# Editing a nanobody against an ArsR/SmtB family regulator

The target was a metalloregulatory transcription factor of the ArsR/SmtB family from Bacillota, possibly a single domain of the protein. The site combined several helices with neighbouring strands and the loop between them.

Target sequence: MTEIYKALSDESRLRILNLLLQRELCVCEIEAVLSMSQTNVSRHLNKLRSAGIVGHSKKAQWVYYALNPEFVDQHPYLYQHLKEQLNKEPQFISDLDRLNSGKTQAELCASPATKLLKEKL

Starting binder, a 125-residue nanobody: QVQLVETGGGLVQPGGSLRLSCTASGFTSDVNFLNWVRQAPGKGLEWLSGIYNTDGATYYADSVKGRFTISRDNAKNTLYLQMNSLQPDDTAVYFCAKVEYKLKEDYTEIVQLIWGQGTQVTVSS

Computed backbone of the complex, before any changes:
């Protein structure tokens, strides 16, 4: 229980978790929506995974994350609280608006690379 | 090391078509994203299209979707951009660019960007 609360005690991790409450996402989608670096997103996801809140899998070139079904089964009141409360704050509402902007996974996952390609190096 | 060489640029009339080629030397066993990017006179860089070497997934900017087609020939290690219905505002230097990734256990990391020298495309009557 302590590890779960430690994992939840960070705004960036709660923003990531709120996206994953909607659906399974790849790391690049989370990067694009939150405008966070790959390294930072991955670090936060690893903390959520170590606490048993999320799981991951590899599909082709991408690593995907989703809520761990066992977390939902073992902590139904916490899960429901997170679902209901996070979407009441402006930052989290804004994050979901960007996630639901109609952009495809393909468009979102290309974004980190295409941003770099638009900046002269 | 890794080098990208673009060919196929030139002068074309409005409504015309042109096919750009990019020959790549060298590759890794990791994921590579091969791209076309253009720079119109006095403008910044505009990403147009990309294709992954793993599953061949393709991506397009809205500005060229439906008119441009990215493809590759693995045997020739060559990337193509078929450009149809060209208009004067498509006039630009077109670059081939490669984004190299490393697939790690928990994430996919961008490790290098590689650019070609560019090829000029001019659309004028």
């Amino acid at each position: 229980m302590t590890e779960i609360y430690k994992a939840l005690s960070d705004e960036s991790r709660l923003r990531i978790l709120n996206l994953l409450l909607q659906r399974e996402l790849c790391v690049c989608e989370i990067e694009a929506v939150l405008s966070m670096s790959q390294t930072n997103v991955s670090r936060h996801l690893n903390k959520l995974r170590s606490a048993g809140i999320v799981g991951h899998s590899k599909k082709a070139q991408w690593v995907y994350y989703a809520l761990n079904p066992e977390f939902v089964d073992q902590h139904p009141y916490l899960y429901q609280h997170l679902k209901e409360q996070l979407n009441k704050e402006p930052q989290f509402i804004s994050d979901l608006d960007r996630l639901n902007s109609g952009k495809t996974q393909a468009e979102l996952c290309a974004s980190p690379a295409t941003k770099l390609l638009k900046e002269k190096l | 090391q890794v080098q990208l060489v673009e060919t196929g640029g030139g002068l074309v009339q409005p409504g015309g078509s042109l096919r750009l080629s990019c020959t790549a030397s060298g590759f890794t066993s990791d994921v590579n994203f091969l791209n076309w990017v253009r720079q119109a006179p006095g403008k910044g860089l505009e990403w147009l299209s990309g294709i992954y070497n793993t599953d061949g997934a393709t991506y397009y900017a809205d500005s060229v979707k439906g008119r441009f087609t990215i493809s590759r020939d693995n045997a020739k290690n060559t990337l193509y951009l078929q450009m149809n219905s060209l208009q004067p505002d498509d006039t630009a230097v077109y670059f081939c660019a490669k984004v190299e990734y490393k697939l790690k256990e928990d994430y996919t990391e961008i490790v290098q960007l590689i650019w070609g020298q560019g090829t000029q495309v001019t659309v004028s009557s």

Numbering runs sequentially along each chain, without an antibody scheme. Every structure and outcome here was computed rather than measured.

In the starting model, CDR3 reached from the target's strands to the helix bearing Ala113 and Leu117. CDR1 and CDR2 met that helix and target Gln61, while framework residues covered the helix's far end. Each trial edited the template, meaning the best binder so far.

## Trial 1

Leu103 to Glu changed a CDR3 residue that only grazed target Ala60, Gln61 and Val63. The edit was predicted to impair binding and was dropped. The variant could not be placed reliably, though a charge may be unwelcome beside this partly nonpolar patch.

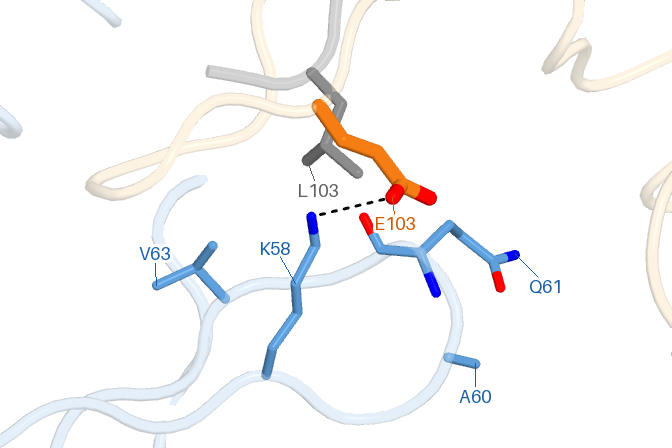
Leu103 to Glu, with the old side chain gray, the new one orange, and target Lys58, Ala60, Gln61 and Val63 blue. Here and below, any dashes link polar atoms that lie close in one sampled model; the description keeps to bonds found in a majority of the models.

## Trial 2

Leu103 to Glu returned alongside Thr54 to Asn in CDR2 and Glu105 to Pro in CDR3. Thr54 had hydrogen-bonded to target Gln61, and Glu105 had formed a salt bridge with target Lys58. The set was expected to hurt badly and was discarded. No dependable pose emerged, but proline cannot make that bridge and may also have distorted the loop.

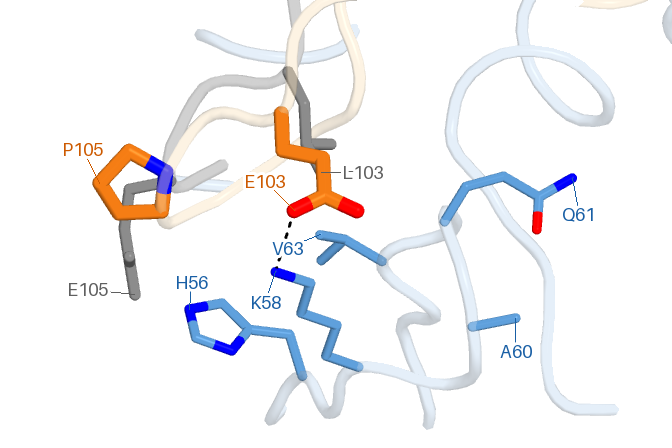
Leu103 to Glu and Glu105 to Pro near target His56, Lys58 and Gln61.

## Trial 3

Thr108 to Gln altered a CDR3 residue that hydrogen-bonded through its backbone to target Gln38 and also bonded to the backbone of target Gln61. Binding was predicted to diminish, so threonine stayed. The new arrangement was uncertain; perhaps a longer side chain did not fit so close to the target's loop.

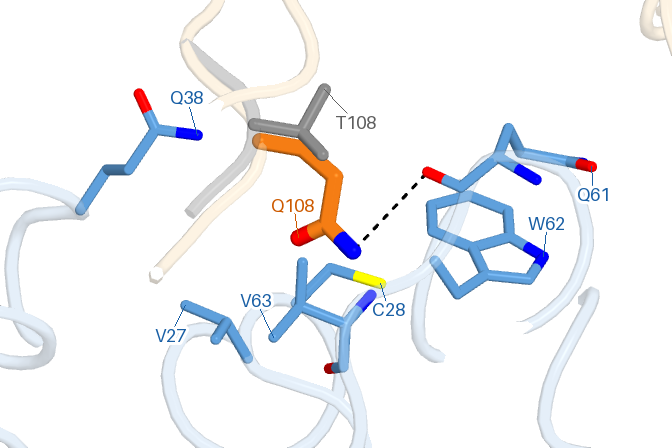
Thr108 to Gln among target Gln38, Gln61, Trp62 and Val63.

## Trial 4

Ile110 to Trp enlarged a CDR3 side chain lying against target Pro112, Ala113 and Leu116. This was expected to hurt and was not kept. The prediction gave no trustworthy placement, so crowding of the helix by the indole is only a guess.

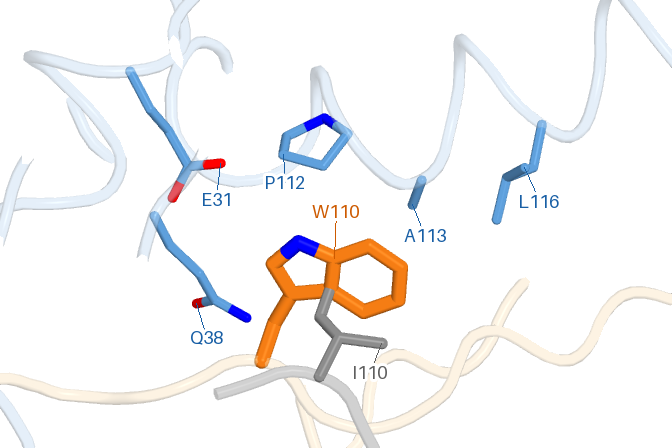
Ile110 to Trp beside target Pro112, Ala113 and Leu116.

## Trial 5

Tyr59 to Ala in CDR2 came with Tyr107 to Asn and Leu113 to Val in CDR3. On the target, Tyr59 had touched Ala106 and Ala110, Tyr107 had met Gln38 and Ser42, and Leu113 had rested on Leu116 and Leu121. Together the edits were predicted to improve binding, and the variant became the template.

Ala59 now touched target Glu107, Asn107 met target Val27, and Val113 retained target Leu116. Binder Tyr52 also reached target Ala106. Smaller side chains may have let the surfaces settle together, although no single edit can be credited.

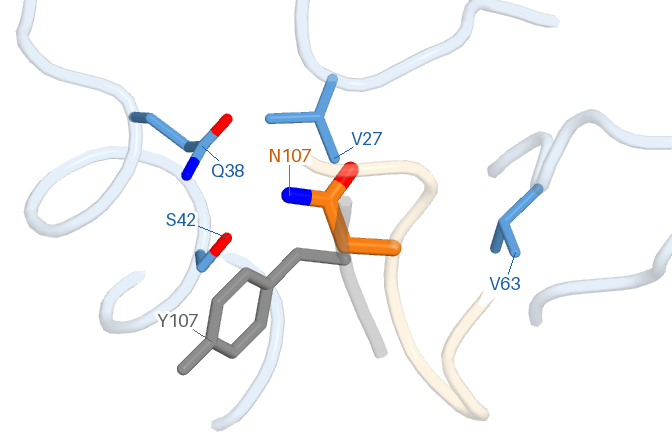
Tyr107 to Asn near target Val27, Gln38 and Ser42.

## Trial 6

Tyr101 to Asn, Glu105 to Arg and Asp106 to Asn all fell in CDR3. Tyr101 had leaned on target Trp62, Glu105 had brushed target His56, Lys58 and Val63, and Asp106 had made a backbone hydrogen bond to target Tyr65. The combination was predicted to impair binding severely and was set aside. Its pose was unresolved, but losing an aromatic contact and bringing arginine near Lys58 could both have contributed.

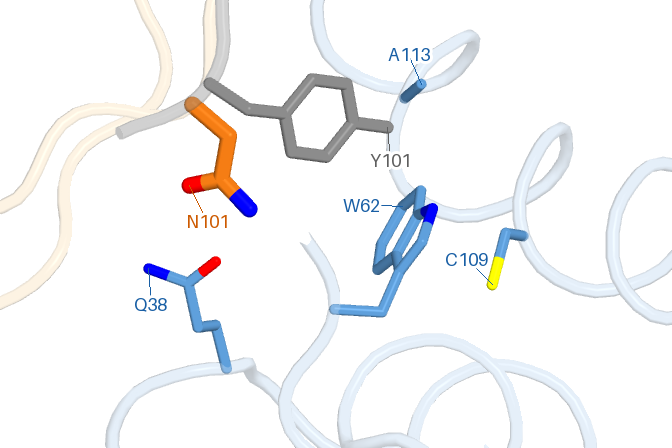
Tyr101 to Asn, laid onto the template's pose, near target Trp62, Cys109 and Ala113.

## Trial 7

Asp106 to Tyr changed only the residue whose backbone bonded to target Tyr65. It was predicted to boost binding and was carried forward. The backbone bond survived, the ring lay against target Arg49 and His56, and binder Glu109 gained packing against target Gln38. Arginine and histidine both offer flat faces, which probably suited an aromatic partner.

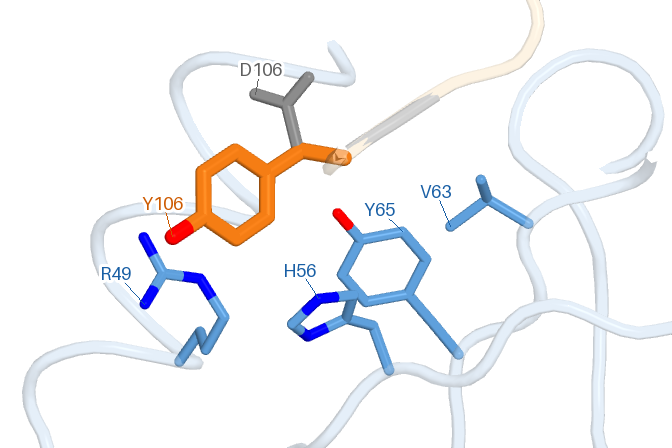
Asp106 to Tyr with target Arg49, His56 and Tyr65.

## Trial 8

Two reversions, Ala59 to Tyr and Tyr106 to Asp, accompanied Lys104 to Thr in CDR3. Ala59 had touched target Glu107, Tyr106 had covered target Arg49 and His56, and Lys104 had skimmed target Lys58 and Val63. The trio was expected to hurt greatly, and the template stood.

Asp106 formed a salt bridge with Arg49 and a hydrogen bond to His56, Tyr59 bonded to the backbone of Glu107, and Thr104 stayed peripheral. However, binder Lys65 lost its salt bridge to target Glu107. The new polar bonds, which carry a cost in shedding water, apparently did not repay the loss of that bridge and the ring at 106.

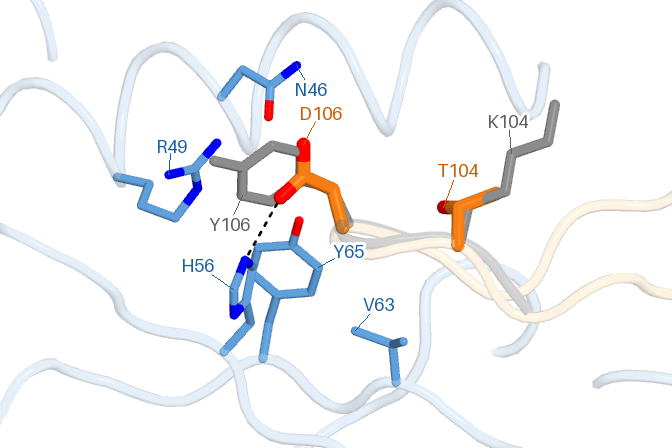
Tyr106 to Asp and Lys104 to Thr near target Arg49, His56, Val63 and Tyr65.

## Trial 9

Glu109 to Leu replaced a CDR3 acid that rested against target Gln38. Binding was predicted to diminish sharply, so glutamate remained. With no reliable model of the complex, the cause was unclear, though leucine may be poorly suited to this polar neighbour.

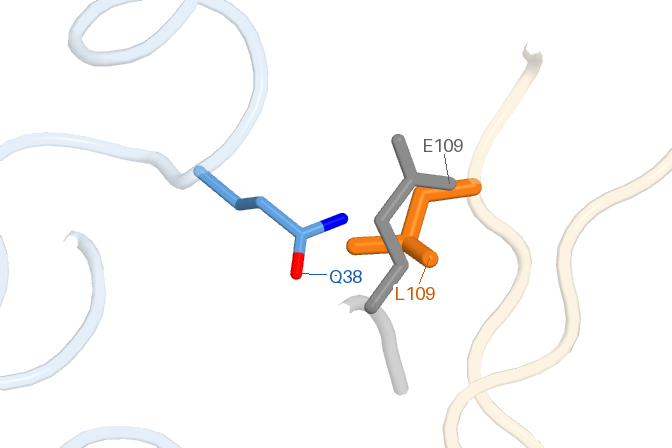
Glu109 to Leu, laid onto the template's pose, beside target Gln38.

## Trial 10

Tyr106 to Phe removed the hydroxyl from the ring on target Arg49 and His56, while Ile110 to Leu reshaped the side chain on target Ala113 and Leu116. The pair was predicted to impair binding and was dropped. Phe106 kept the tyrosine's contacts; Leu110 held Leu116 and gained a backbone bond to target Gln38, but left Ala113. Either the missing hydroxyl or the altered branching could have been responsible.

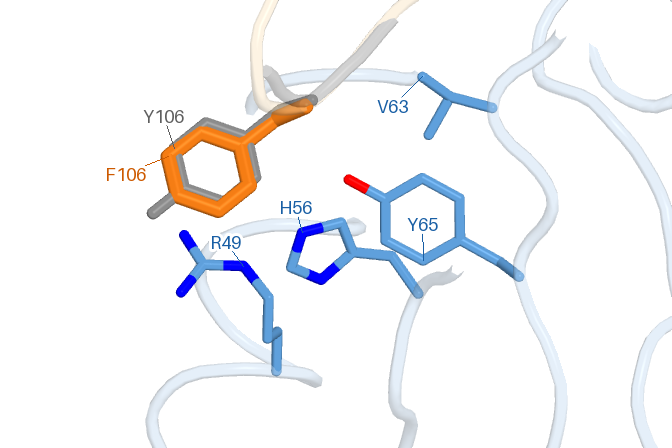
Tyr106 to Phe with target Arg49, His56 and Tyr65.

## Trial 11

Tyr101 to Trp was paired with Glu105 to Leu. In the template, Tyr101 touched target Trp62, while Glu105 hydrogen-bonded to target His56 and bridged to target Lys58. These edits were expected to hurt substantially, and neither was kept.

Trp101 left Trp62 and scarcely reached target Cys109 and Ala113. Leu105 lay against His56 with a backbone bond to target Tyr65, while binder Tyr106 lost His56. Giving up the charge pair and the aromatic contact plausibly outweighed the new packing.

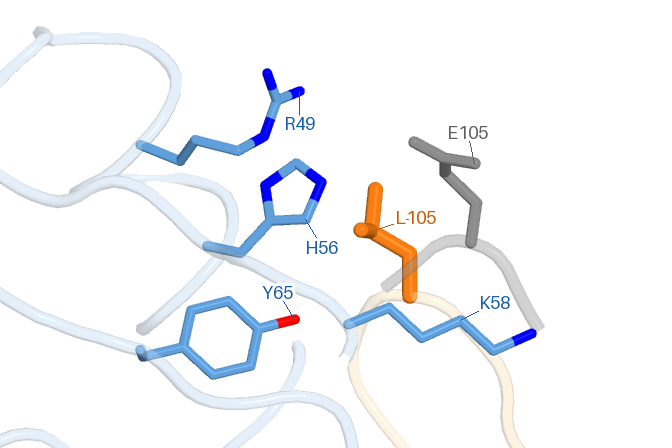
Glu105 to Leu among target Arg49, His56, Lys58 and Tyr65.

## Trial 12

Val99 to Met, at the base of CDR3, joined a repeat of Glu109 to Leu. Val99 had contacted target Ala113 and Leu117, and Glu109 target Gln38. The variant was predicted to impair binding strongly and was discarded. Met99 kept only Ala113, and Leu109 still met Gln38. Since Leu109 alone had fared very poorly, methionine need not have caused the decline.

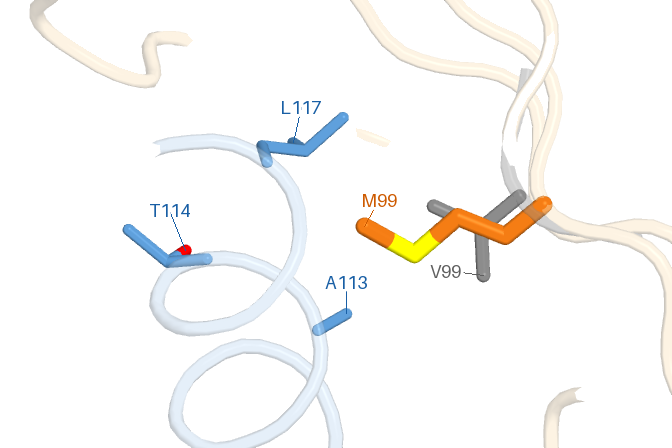
Val99 to Met beside target Ala113, Thr114 and Leu117.

## Trial 13

Asn107 to Tyr restored the starting residue where asparagine touched target Val27 and hydrogen-bonded to target Gln38. Predicted binding was essentially unchanged, and the template kept asparagine. Tyrosine traded those contacts for packing against Gln38. The position seemed tolerant, hinting that the gain in trial 5 owed more to the other edits, although the background had since changed.

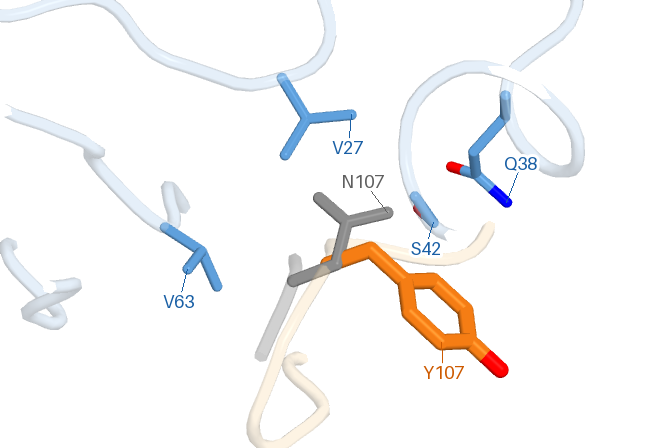
Asn107 to Tyr near target Val27, Gln38 and Ser42.

## Trial 14

Val31 to Phe in CDR1 and Tyr52 to Trp in CDR2 enlarged two neighbours of target Trp62. Val31 had also touched target Gln61, and Tyr52 target Ala106. The pair was expected to help, and both edits entered the template.

Phe31 kept the same partners, while Trp52 added target Cys109 and a hydrogen bond to the backbone of Ala106. Binder Leu103 replaced Tyr101 against Trp62. The larger rings probably filled the space between Trp62 and the helix more fully, though their shares could not be separated.

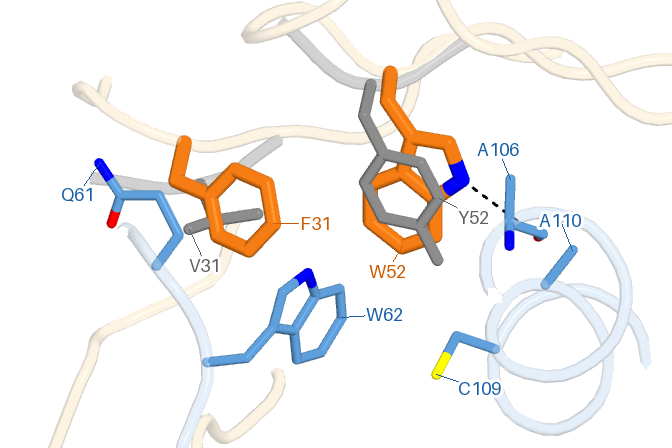
Tyr52 to Trp and Val31 to Phe around target Gln61, Trp62, Ala106 and Cys109.

## Trial 15

Phe31 to His and Asn35 to Trp both lay in CDR1, where Phe31 covered target Gln61 and Trp62, and Asn35 met target Leu117. They were predicted to diminish binding greatly and were rejected. His31 made no lasting contact, and Trp35 took over target Ala110 and Ala113 from binder Phe33. The bulky indole may have displaced a useful neighbour just as position 31 lost its hold.

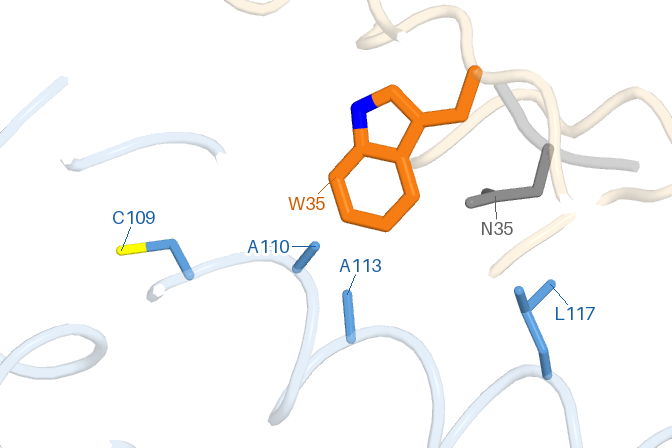
Asn35 to Trp facing target Ala110, Ala113 and Leu117.

## Trial 16

Thr54 to Asn reappeared with Ile110 to Pro and Gln112 to Arg in CDR3. Thr54 had only brushed target Gln61, Ile110 had rested on target Leu116, and Gln112 had no consistent target partner. The set was predicted to improve binding and became the template.

Each new residue behaved much like its predecessor, while binder Val99 lost target Ala113 and binder Val113 lost target Leu116. The contacts therefore did not explain the gain. Proline may have stiffened CDR3 in a suitable shape, but it was never tested alone.

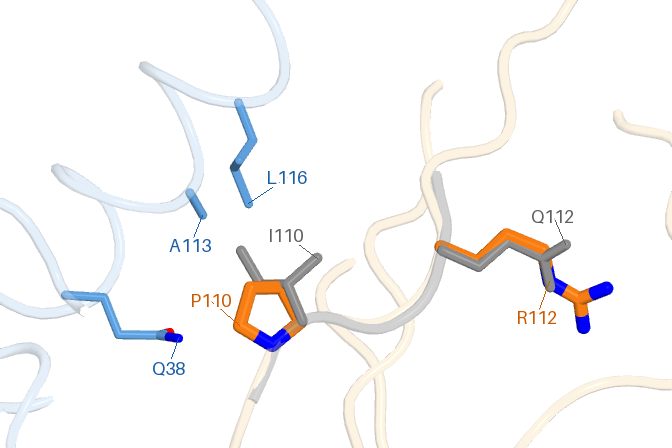
Ile110 to Pro and Gln112 to Arg with target Gln38, Ala113 and Leu116.

## Trial 17

Thr108 to Tyr put a ring where threonine bonded to the backbone of target Gln61 and touched target Trp62. This was expected to hurt severely, so threonine was retained. Tyr108 lay against target Gln61 and Val63 with a backbone bond to target Gln38, but the bond to Gln61 disappeared. So did the hydrogen bonds from binder Trp52 to target Ala106 and binder Glu105 to target His56. As with glutamine, extra bulk probably disturbed a close fit.

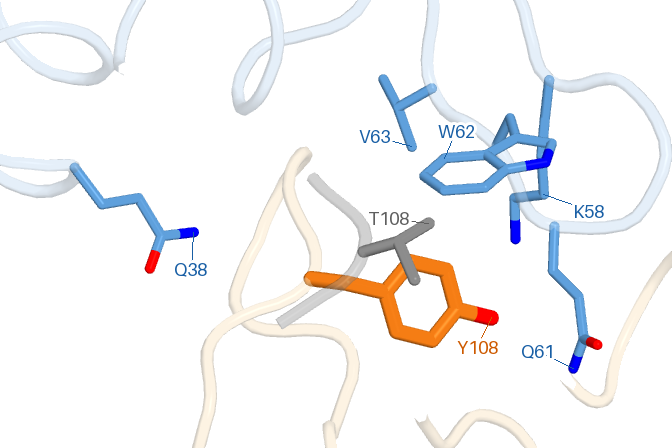
Thr108 to Tyr among target Gln38, Gln61, Trp62 and Val63.

## The final design and what the target wants

The best design came from trial 16 and was predicted to bind far better than the start. It carried Val31 to Phe, Tyr52 to Trp, Thr54 to Asn, Tyr59 to Ala, Asp106 to Tyr, Tyr107 to Asn, Ile110 to Pro, Gln112 to Arg and Leu113 to Val, and its interface was modelled with confidence.

Final sequence: QVQLVETGGGLVQPGGSLRLSCTASGFTSDFNFLNWVRQAPGKGLEWLSGIWNNDGATAYADSVKGRFTISRDNAKNTLYLQMNSLQPDDTAVYFCAKVEYKLKEYNTEPVRVIWGQGTQVTVSS

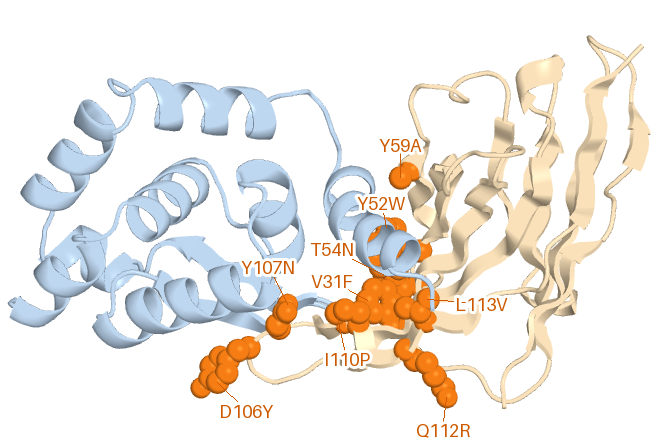
The final complex, with the target pale blue, the binder pale orange and side chains that differ from the start as orange spheres.

The predictions favored aromatic residues at two patches. The clearest case was binder Tyr106 against target Arg49 and His56; binder Phe31 and Trp52, around target Trp62, were favored as a pair. They also favored keeping CDR3's polar residues: Glu105 facing target His56 and Lys58, compact Thr108 at the backbone of target Gln61, and Glu109, although it had no steady contact in the final model.

Along the target's helix from Ala110 to Leu117, the packing came from binder Phe33, Asn35, Trp47, Val99, Pro110 and Trp115, a mostly nonpolar surface. Small residues at binder positions 59 and 113 and proline at 110 were supported only in combinations, while 107 accepted asparagine or tyrosine.

The predictions argued against larger side chains at binder positions 108 and 110, glutamate at 103 and leucine at 109. Combined edits also cautioned against tryptophan at 35 and removing the acid at 105. Added bulk was favored only in particular places, and new hydrogen bonds or salt bridges did not guarantee better predicted binding.